The target was a bacterial DUF1844 domain-containing protein.

Target sequence: MSENETRANGEKAREGSADLANELPPLDFSTFILSLSTSVVMNLGLVENPVTKQTEKEPAVAKQTIDLIALLKDKTKGNLTGEEAKLLDDVLHELRVWYCKAIV

Starting minibinder sequence: SYQAELEKLLNMFRQAMSDYRETGDEEGLIEGFKEGEQEAKELVEELEAEEGLSEEEKQEFASAKQFLAIYEQWVQAYENN

Backbone model:
Amino acid sequence: MSENETRANGEKAREGSADLANELPPLDFSTFILSLSTSVVMNLGLVENPVTKQTEKEPAVAKQTIDLIALLKDKTKGNLTGEEAKLLDDVLHELRVWYCKAIV
Amino acid sequence: SYQAELEKLLNMFRQAMSDYRETGDEEGLIEGFKEGEQEAKELVEELEAEEGLSEEEKQEFASAKQFLAIYEQWVQAYENN
């Protein structure tokens, strides 16, 4: 059943708005967590910023993002599949290891 | 639809990380991430070559680019540090 168009007659939006929404990545919890993880890796100075082509360290921002991932883990407790929960645990562990290495 | 390909990219990342957490085999992790990077790159290139992407394909293209960036970052982190 295609439910996305059942309310088309009440929709006032122009095609431009729909086009922008369709160009954004769809929300998926695992992929969202992985996307946050790339922000941590970059802010720890482990990789180049793809725009500036330089490595930049912002360890306070990296820690804040790791803490956000940990908060998301706490707030989603009981609502994740086993695979989602394991990926979240594995990624969070690796980011904390990298964080500890980066601040020494 | 490229949903199966996107799910494969997620599952490859999940499996590579899980194997690494059990074994400590960093070389295997890097190789697994490089395989994921190559798969993501091929998907991005395929979608770049298409003209007139459907609305679903536009979202899939954004997701493929997201996976490519994820894999590139994690490969680079482990290779260089």

All structures and outcomes here were computed predictions, untested by experiment.

The first step, R14Y, weakened predicted binding relative to the starting design. On the binder's first helix, Arg14 had formed a salt bridge with the target's Glu83. Tyrosine lay against target residues Glu83 and Leu87 and hydrogen-bonded to Ser30, but apparently could not make up for the charge pair. The starting design remained the parent, meaning the best design so far.

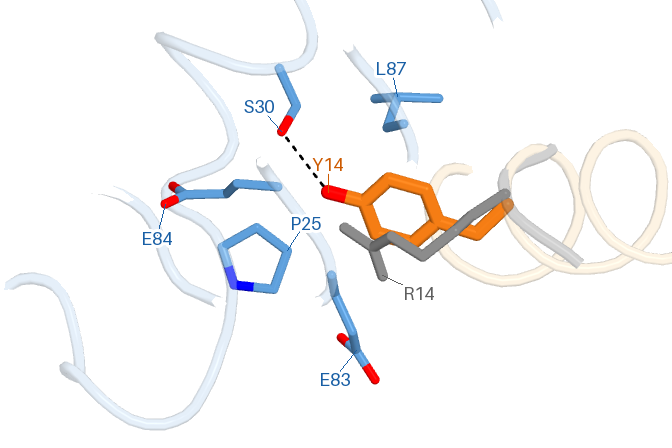
R14Y, with the old binder overlaid on the new pose, showing the old side chain in gray, the new in orange, and target residues including Ser30, Glu83 and Leu87 in blue. Each close-up shows one of several predicted models, with close polar atoms joined by dashes; the text counts only contacts that most of the models share.

Next came R14E+S18Q+Q59I, a large predicted loss. The binder's Glu14 put a negative charge beside the target's Glu83, where there had been an attractive pair. Gln18 stayed marginal, like the serine before it, while Ile59, on the binder's third helix, lost a backbone hydrogen bond to target Asn22. Repulsion plausibly contributed, though the edits were not separated.

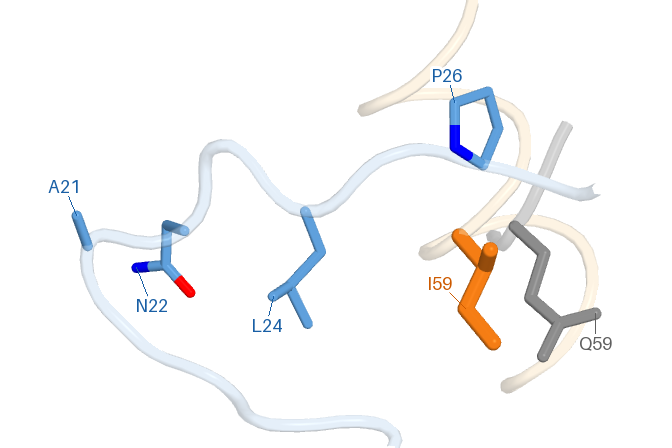
Q59I near target residues Asn22, Leu24 and Pro26.

With A69F, predicted binding was stronger. Alanine on the third helix had only grazed the target's Thr38, whereas phenylalanine reached its Met42, a flexible nonpolar partner well suited to an aromatic ring. That contact probably helped, although neighbors also shifted: binder Trp74 moved its hydrogen bond from target Ser37 to Thr38. This variant became the parent.

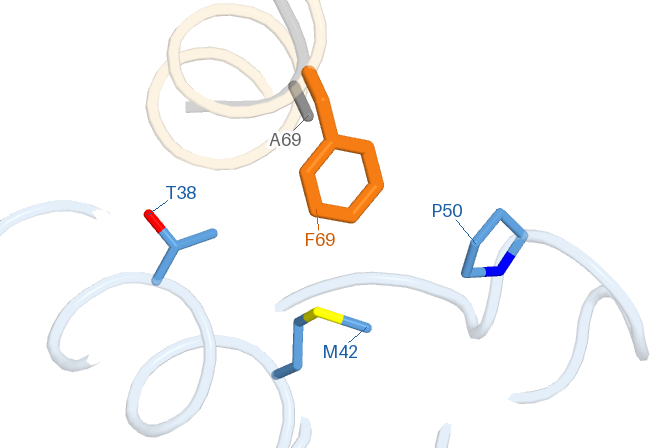
A69F with target residues Thr38, Met42 and Pro50.

I70V left predicted binding about the same and was not kept. Isoleucine had rested against the target's Leu34, and the shorter valine merely brushed its Thr38. The extra carbon seemed to matter little.

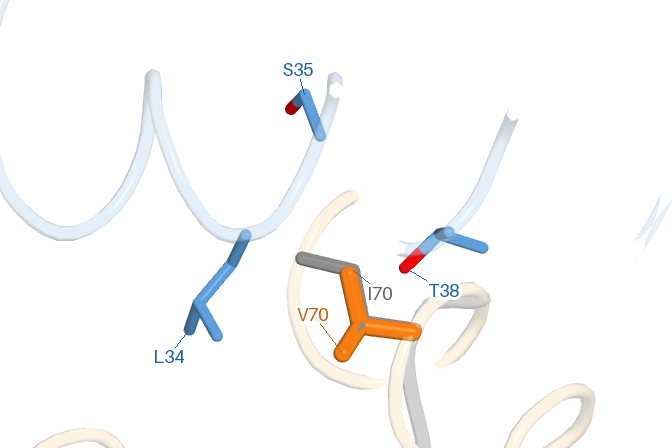
I70V beside target residues Leu34, Ser35 and Thr38.

R21K also made no appreciable predicted difference. Lysine gave up arginine's contacts with the target's His93 and Glu94 but preserved the salt bridge to Asp90, suggesting that a positive charge was enough beside this acidic patch. The parent kept arginine.

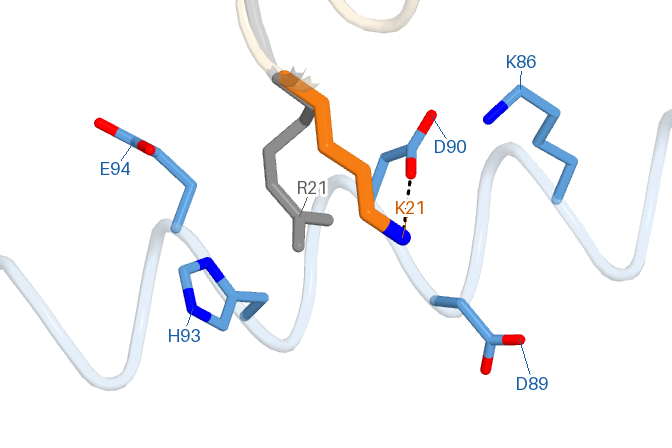
R21K facing target residues Asp90, His93 and Glu94.

The step M17K+Q76F+N80I made predicted binding much weaker. In the parent, Met17 had lain along the target's Asp90 and Glu94, Gln76 had touched target Val47 and hydrogen-bonded to the Glu48 backbone, and the binder's Asn80 had lacked a consistent partner. The variant could not be placed reliably on the target, so there were no new contacts to explain the loss.

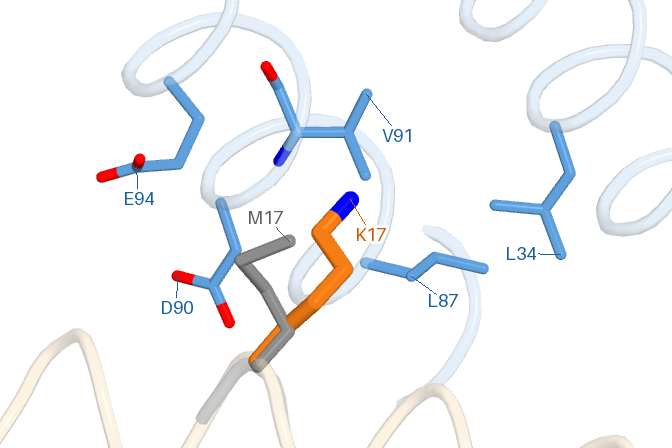
M17K, with the variant overlaid on the parent's pose, among target residues Leu34, Asp90, Val91 and Glu94.

A large predicted loss followed F13N. The binder's Phe13 had reached from the first helix to two target leucines, Leu34 and Leu87, and asparagine retained only Leu34. A small polar amide was probably a poor substitute for a ring spanning two greasy side chains, and phenylalanine stayed.

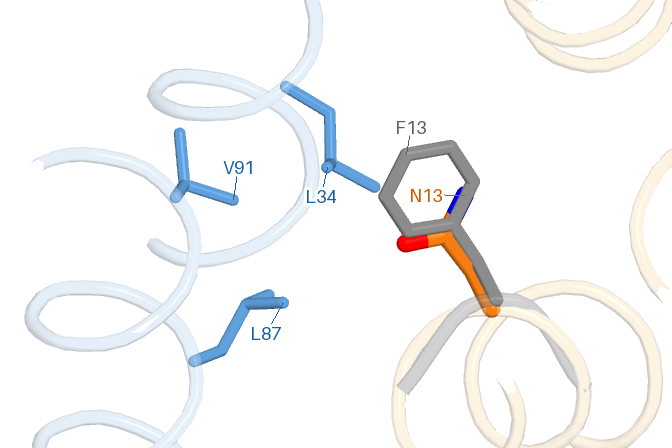
F13N with target residues Leu34, Leu87 and Val91.

R14I gave a predicted loss and was set aside. Isoleucine met the target's Leu87 but surrendered the salt bridge to its Glu83. As with tyrosine, added nonpolar contact did not appear to repay the missing charge.

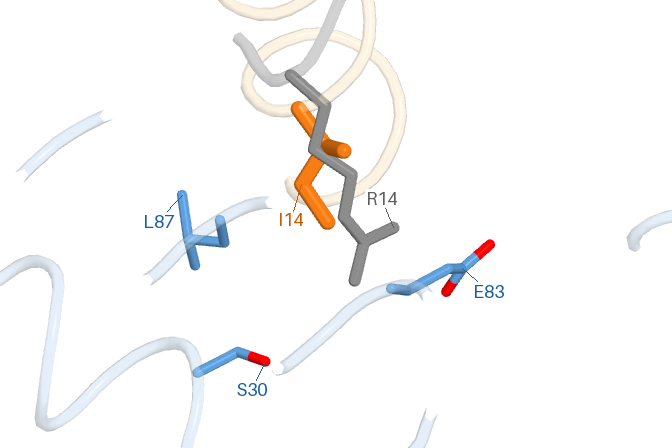
R14I near target residues Ser30, Glu83 and Leu87.

Q66E+E72Q+Q73V, all on the third helix, brought a predicted gain. Where the binder's Gln73 had touched only target Thr38, valine nestled among Thr38, Val41, Met42, Val47 and Pro50, a largely hydrophobic patch suited to its branched hydrocarbon. Binder Gln72 newly reached that proline, as did Phe69, while Glu66 kept a hydrogen bond to target Ser35 but left Pro25. Valine offered a plausible explanation, but was never tested alone. All three edits entered the parent.

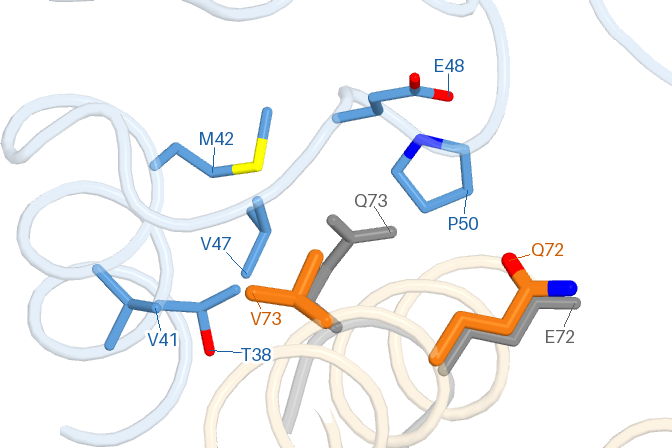
Q73V and E72Q among target residues Thr38, Val41, Met42, Val47 and Pro50.

For R14I+E35A+A77L, predicted binding was stronger, and this variant became the parent. The binder's Ala77 had scarcely reached the target, whereas leucine settled against its Val41, Leu46 and Trp98. Ile14 touched target Glu83 and Leu87 without a salt bridge, and position 35, on the binder's second helix, had no lasting contact either way. Since R14I alone had hurt an earlier parent, better hydrophobic filling at 77 may have outweighed a cost at 14, though the shares remained unresolved.

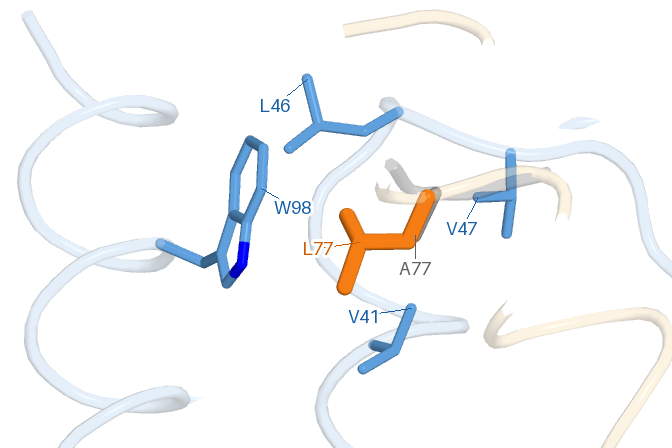
A77L with target residues Val41, Leu46, Val47 and Trp98.

A62G was essentially neutral in the prediction and was not retained. Alanine had only skimmed the target's Leu24 and Pro25, so glycine presumably had little to lose by dropping that contact.

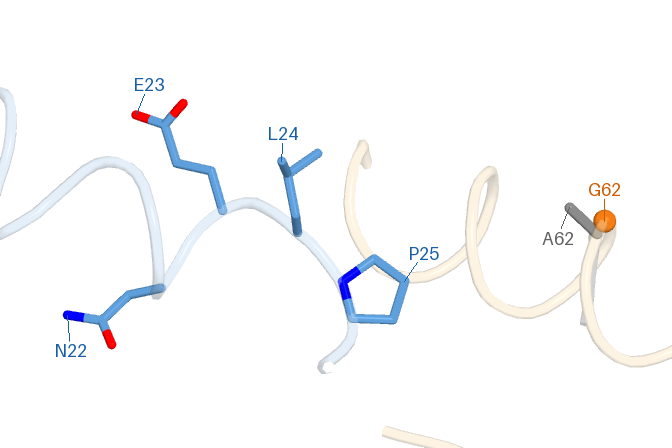
A62G beside target residues Asn22, Leu24 and Pro25.

Predicted binding became far weaker with F13V+E55Y+L77G. The binder's Val13 held on to target Leu34 but lost Leu87, and Gly77 gave up leucine's close fit against target Val41, Leu46 and Trp98. Tyrosine at 55 leaned on target Asn22 in place of a hydrogen bond. Shrinking two hydrophobic side chains probably hurt, and glycine can also destabilize a helix, but no single edit could be blamed.

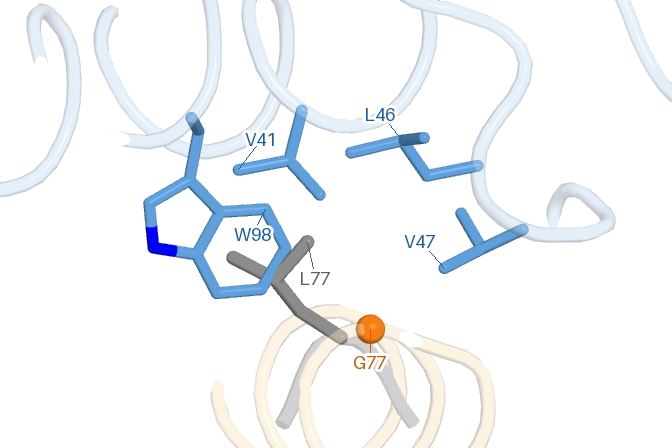
L77G near target residues Val41, Leu46, Val47 and Trp98.

M17L+E55K+S63L produced neither a clear predicted gain nor a loss. Leucine at 17 kept the target's Asp90 and exchanged Glu94 for Val91. Lysine at 55 traded a hydrogen bond to target Asn22 for a salt bridge to Asp19, and leucine at 63 met target Pro25 instead of Pro26. Meanwhile, binder Phe13 slipped off target Leu87. These exchanges may have balanced out, and the parent stood.

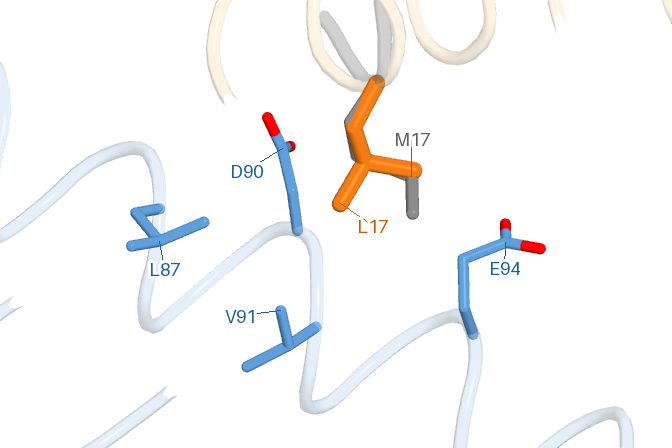
M17L among target residues Leu87, Asp90, Val91 and Glu94.

After F67S, predicted binding was about level with the parent's, and the edit was dropped. The ring had only a glancing contact with the target's Thr31 and Leu34, and serine had no stable partner. Unlike Phe13, this binder phenylalanine appeared dispensable.

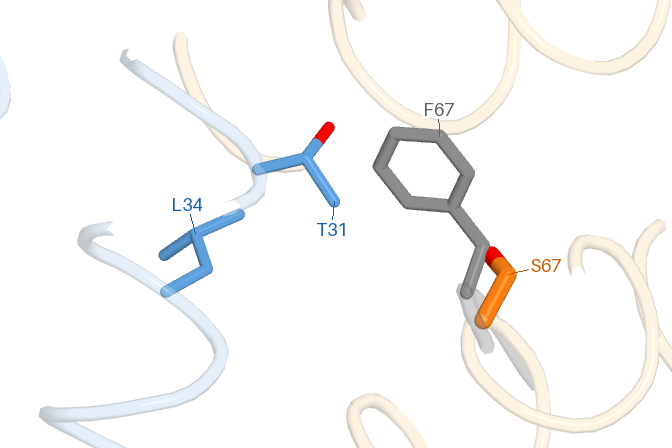
F67S with target residues Thr31 and Leu34.

The step R21K+E22R+V73I left predicted binding much as it was. Lysine at 21 retained the hydrogen bond to the target's His93, with the salt bridge moving from Asp90 to Glu94. Position 22 lost a faint contact with target Lys86, and isoleucine at 73 added target Val47 to valine's partners in the parent. Conserved chemistry at 21 and 73 may explain the tie. None of the edits was carried forward.

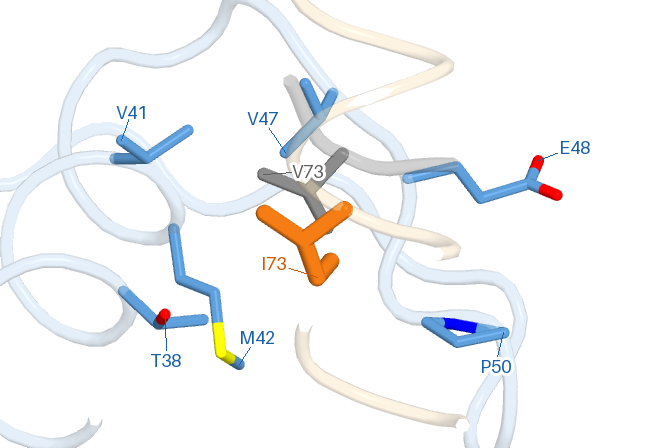
V73I among target residues Thr38, Val41, Met42, Val47 and Pro50.

On its own, S63L caused no real predicted change, so serine stayed. Both side chains rested on Pro26 in a target loop, where extra bulk seemed to offer little.

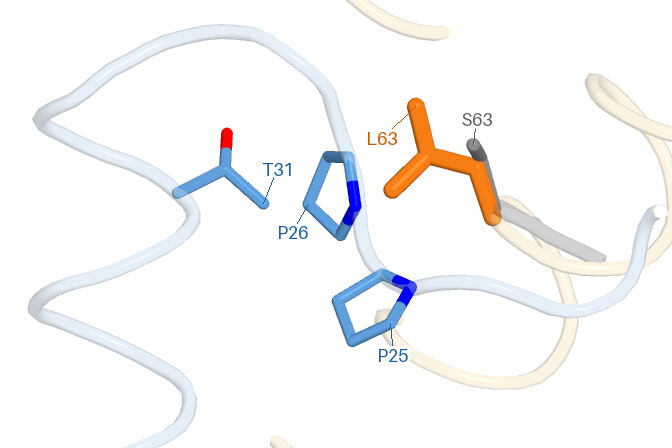
S63L beside target residues Pro25, Pro26 and Thr31.

With N11S, predicted binding again held steady, and the parent was retained. Asparagine had just brushed the target's Glu83 and serine made no persistent contact, consistent with a position on the rim of the interface.

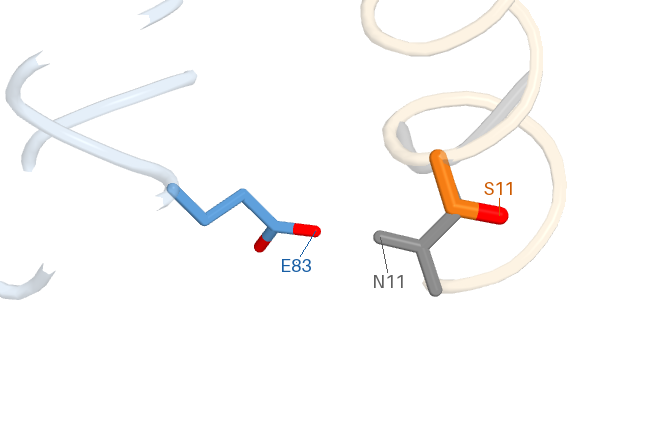
N11S near target residue Glu83.

The best design overall carried R14I+E35A+Q66E+A69F+E72Q+Q73V+A77L. Its predicted binding was far stronger than the starting design's, and its interface was modelled with confidence.

Final sequence: SYQAELEKLLNMFIQAMSDYRETGDEEGLIEGFKAGEQEAKELVEELEAEEGLSEEEKQEFASAKEFLFIYQVWVQLYENN

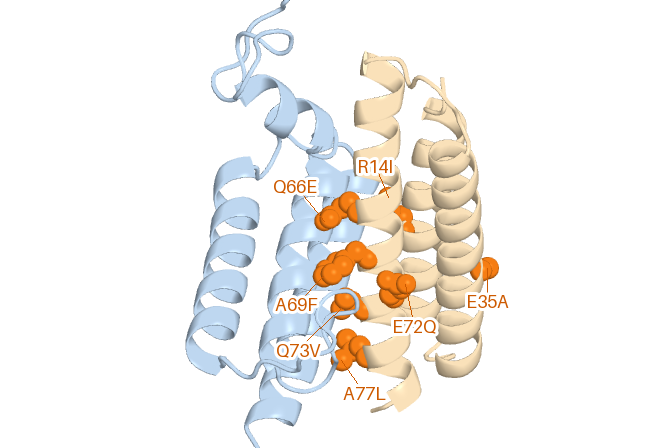
The whole final complex, with the target in pale blue, the binder in pale orange and side chains that differ from the start as orange spheres.

Taken together, the predictions favored a binder that covered the target's hydrophobic surfaces with its first and third helices. On the first, they favored a large nonpolar side chain at 13, with phenylalanine spanning target Leu34 and Leu87. On the third, they favored an aromatic ring at 69 against target Met42 and, on the evidence of combined edits, valine or isoleucine at 73 and leucine at 77, covering target Val41, Leu46, Pro50 and Trp98. The binder's Trp74, Tyr78 and Asn81 added packing and hydrogen bonds nearby, but were never varied.

Near the target's acidic Asp90 and Glu94, either arginine or lysine served at binder position 21, beside methionine or leucine at 17. At 14, single edits favored arginine opposite target Glu83, even though the best design carried isoleucine. Binder positions 11, 62, 63, 67 and 70 tolerated the edits tried. The predictions argued most directly against a small polar residue at 13. Less certainly, because these came in combinations, they argued against valine at 13, a negative charge at 14, lysine at 17, replacing the hydrogen-bonding glutamine at 76, and stripping the side chain from 77.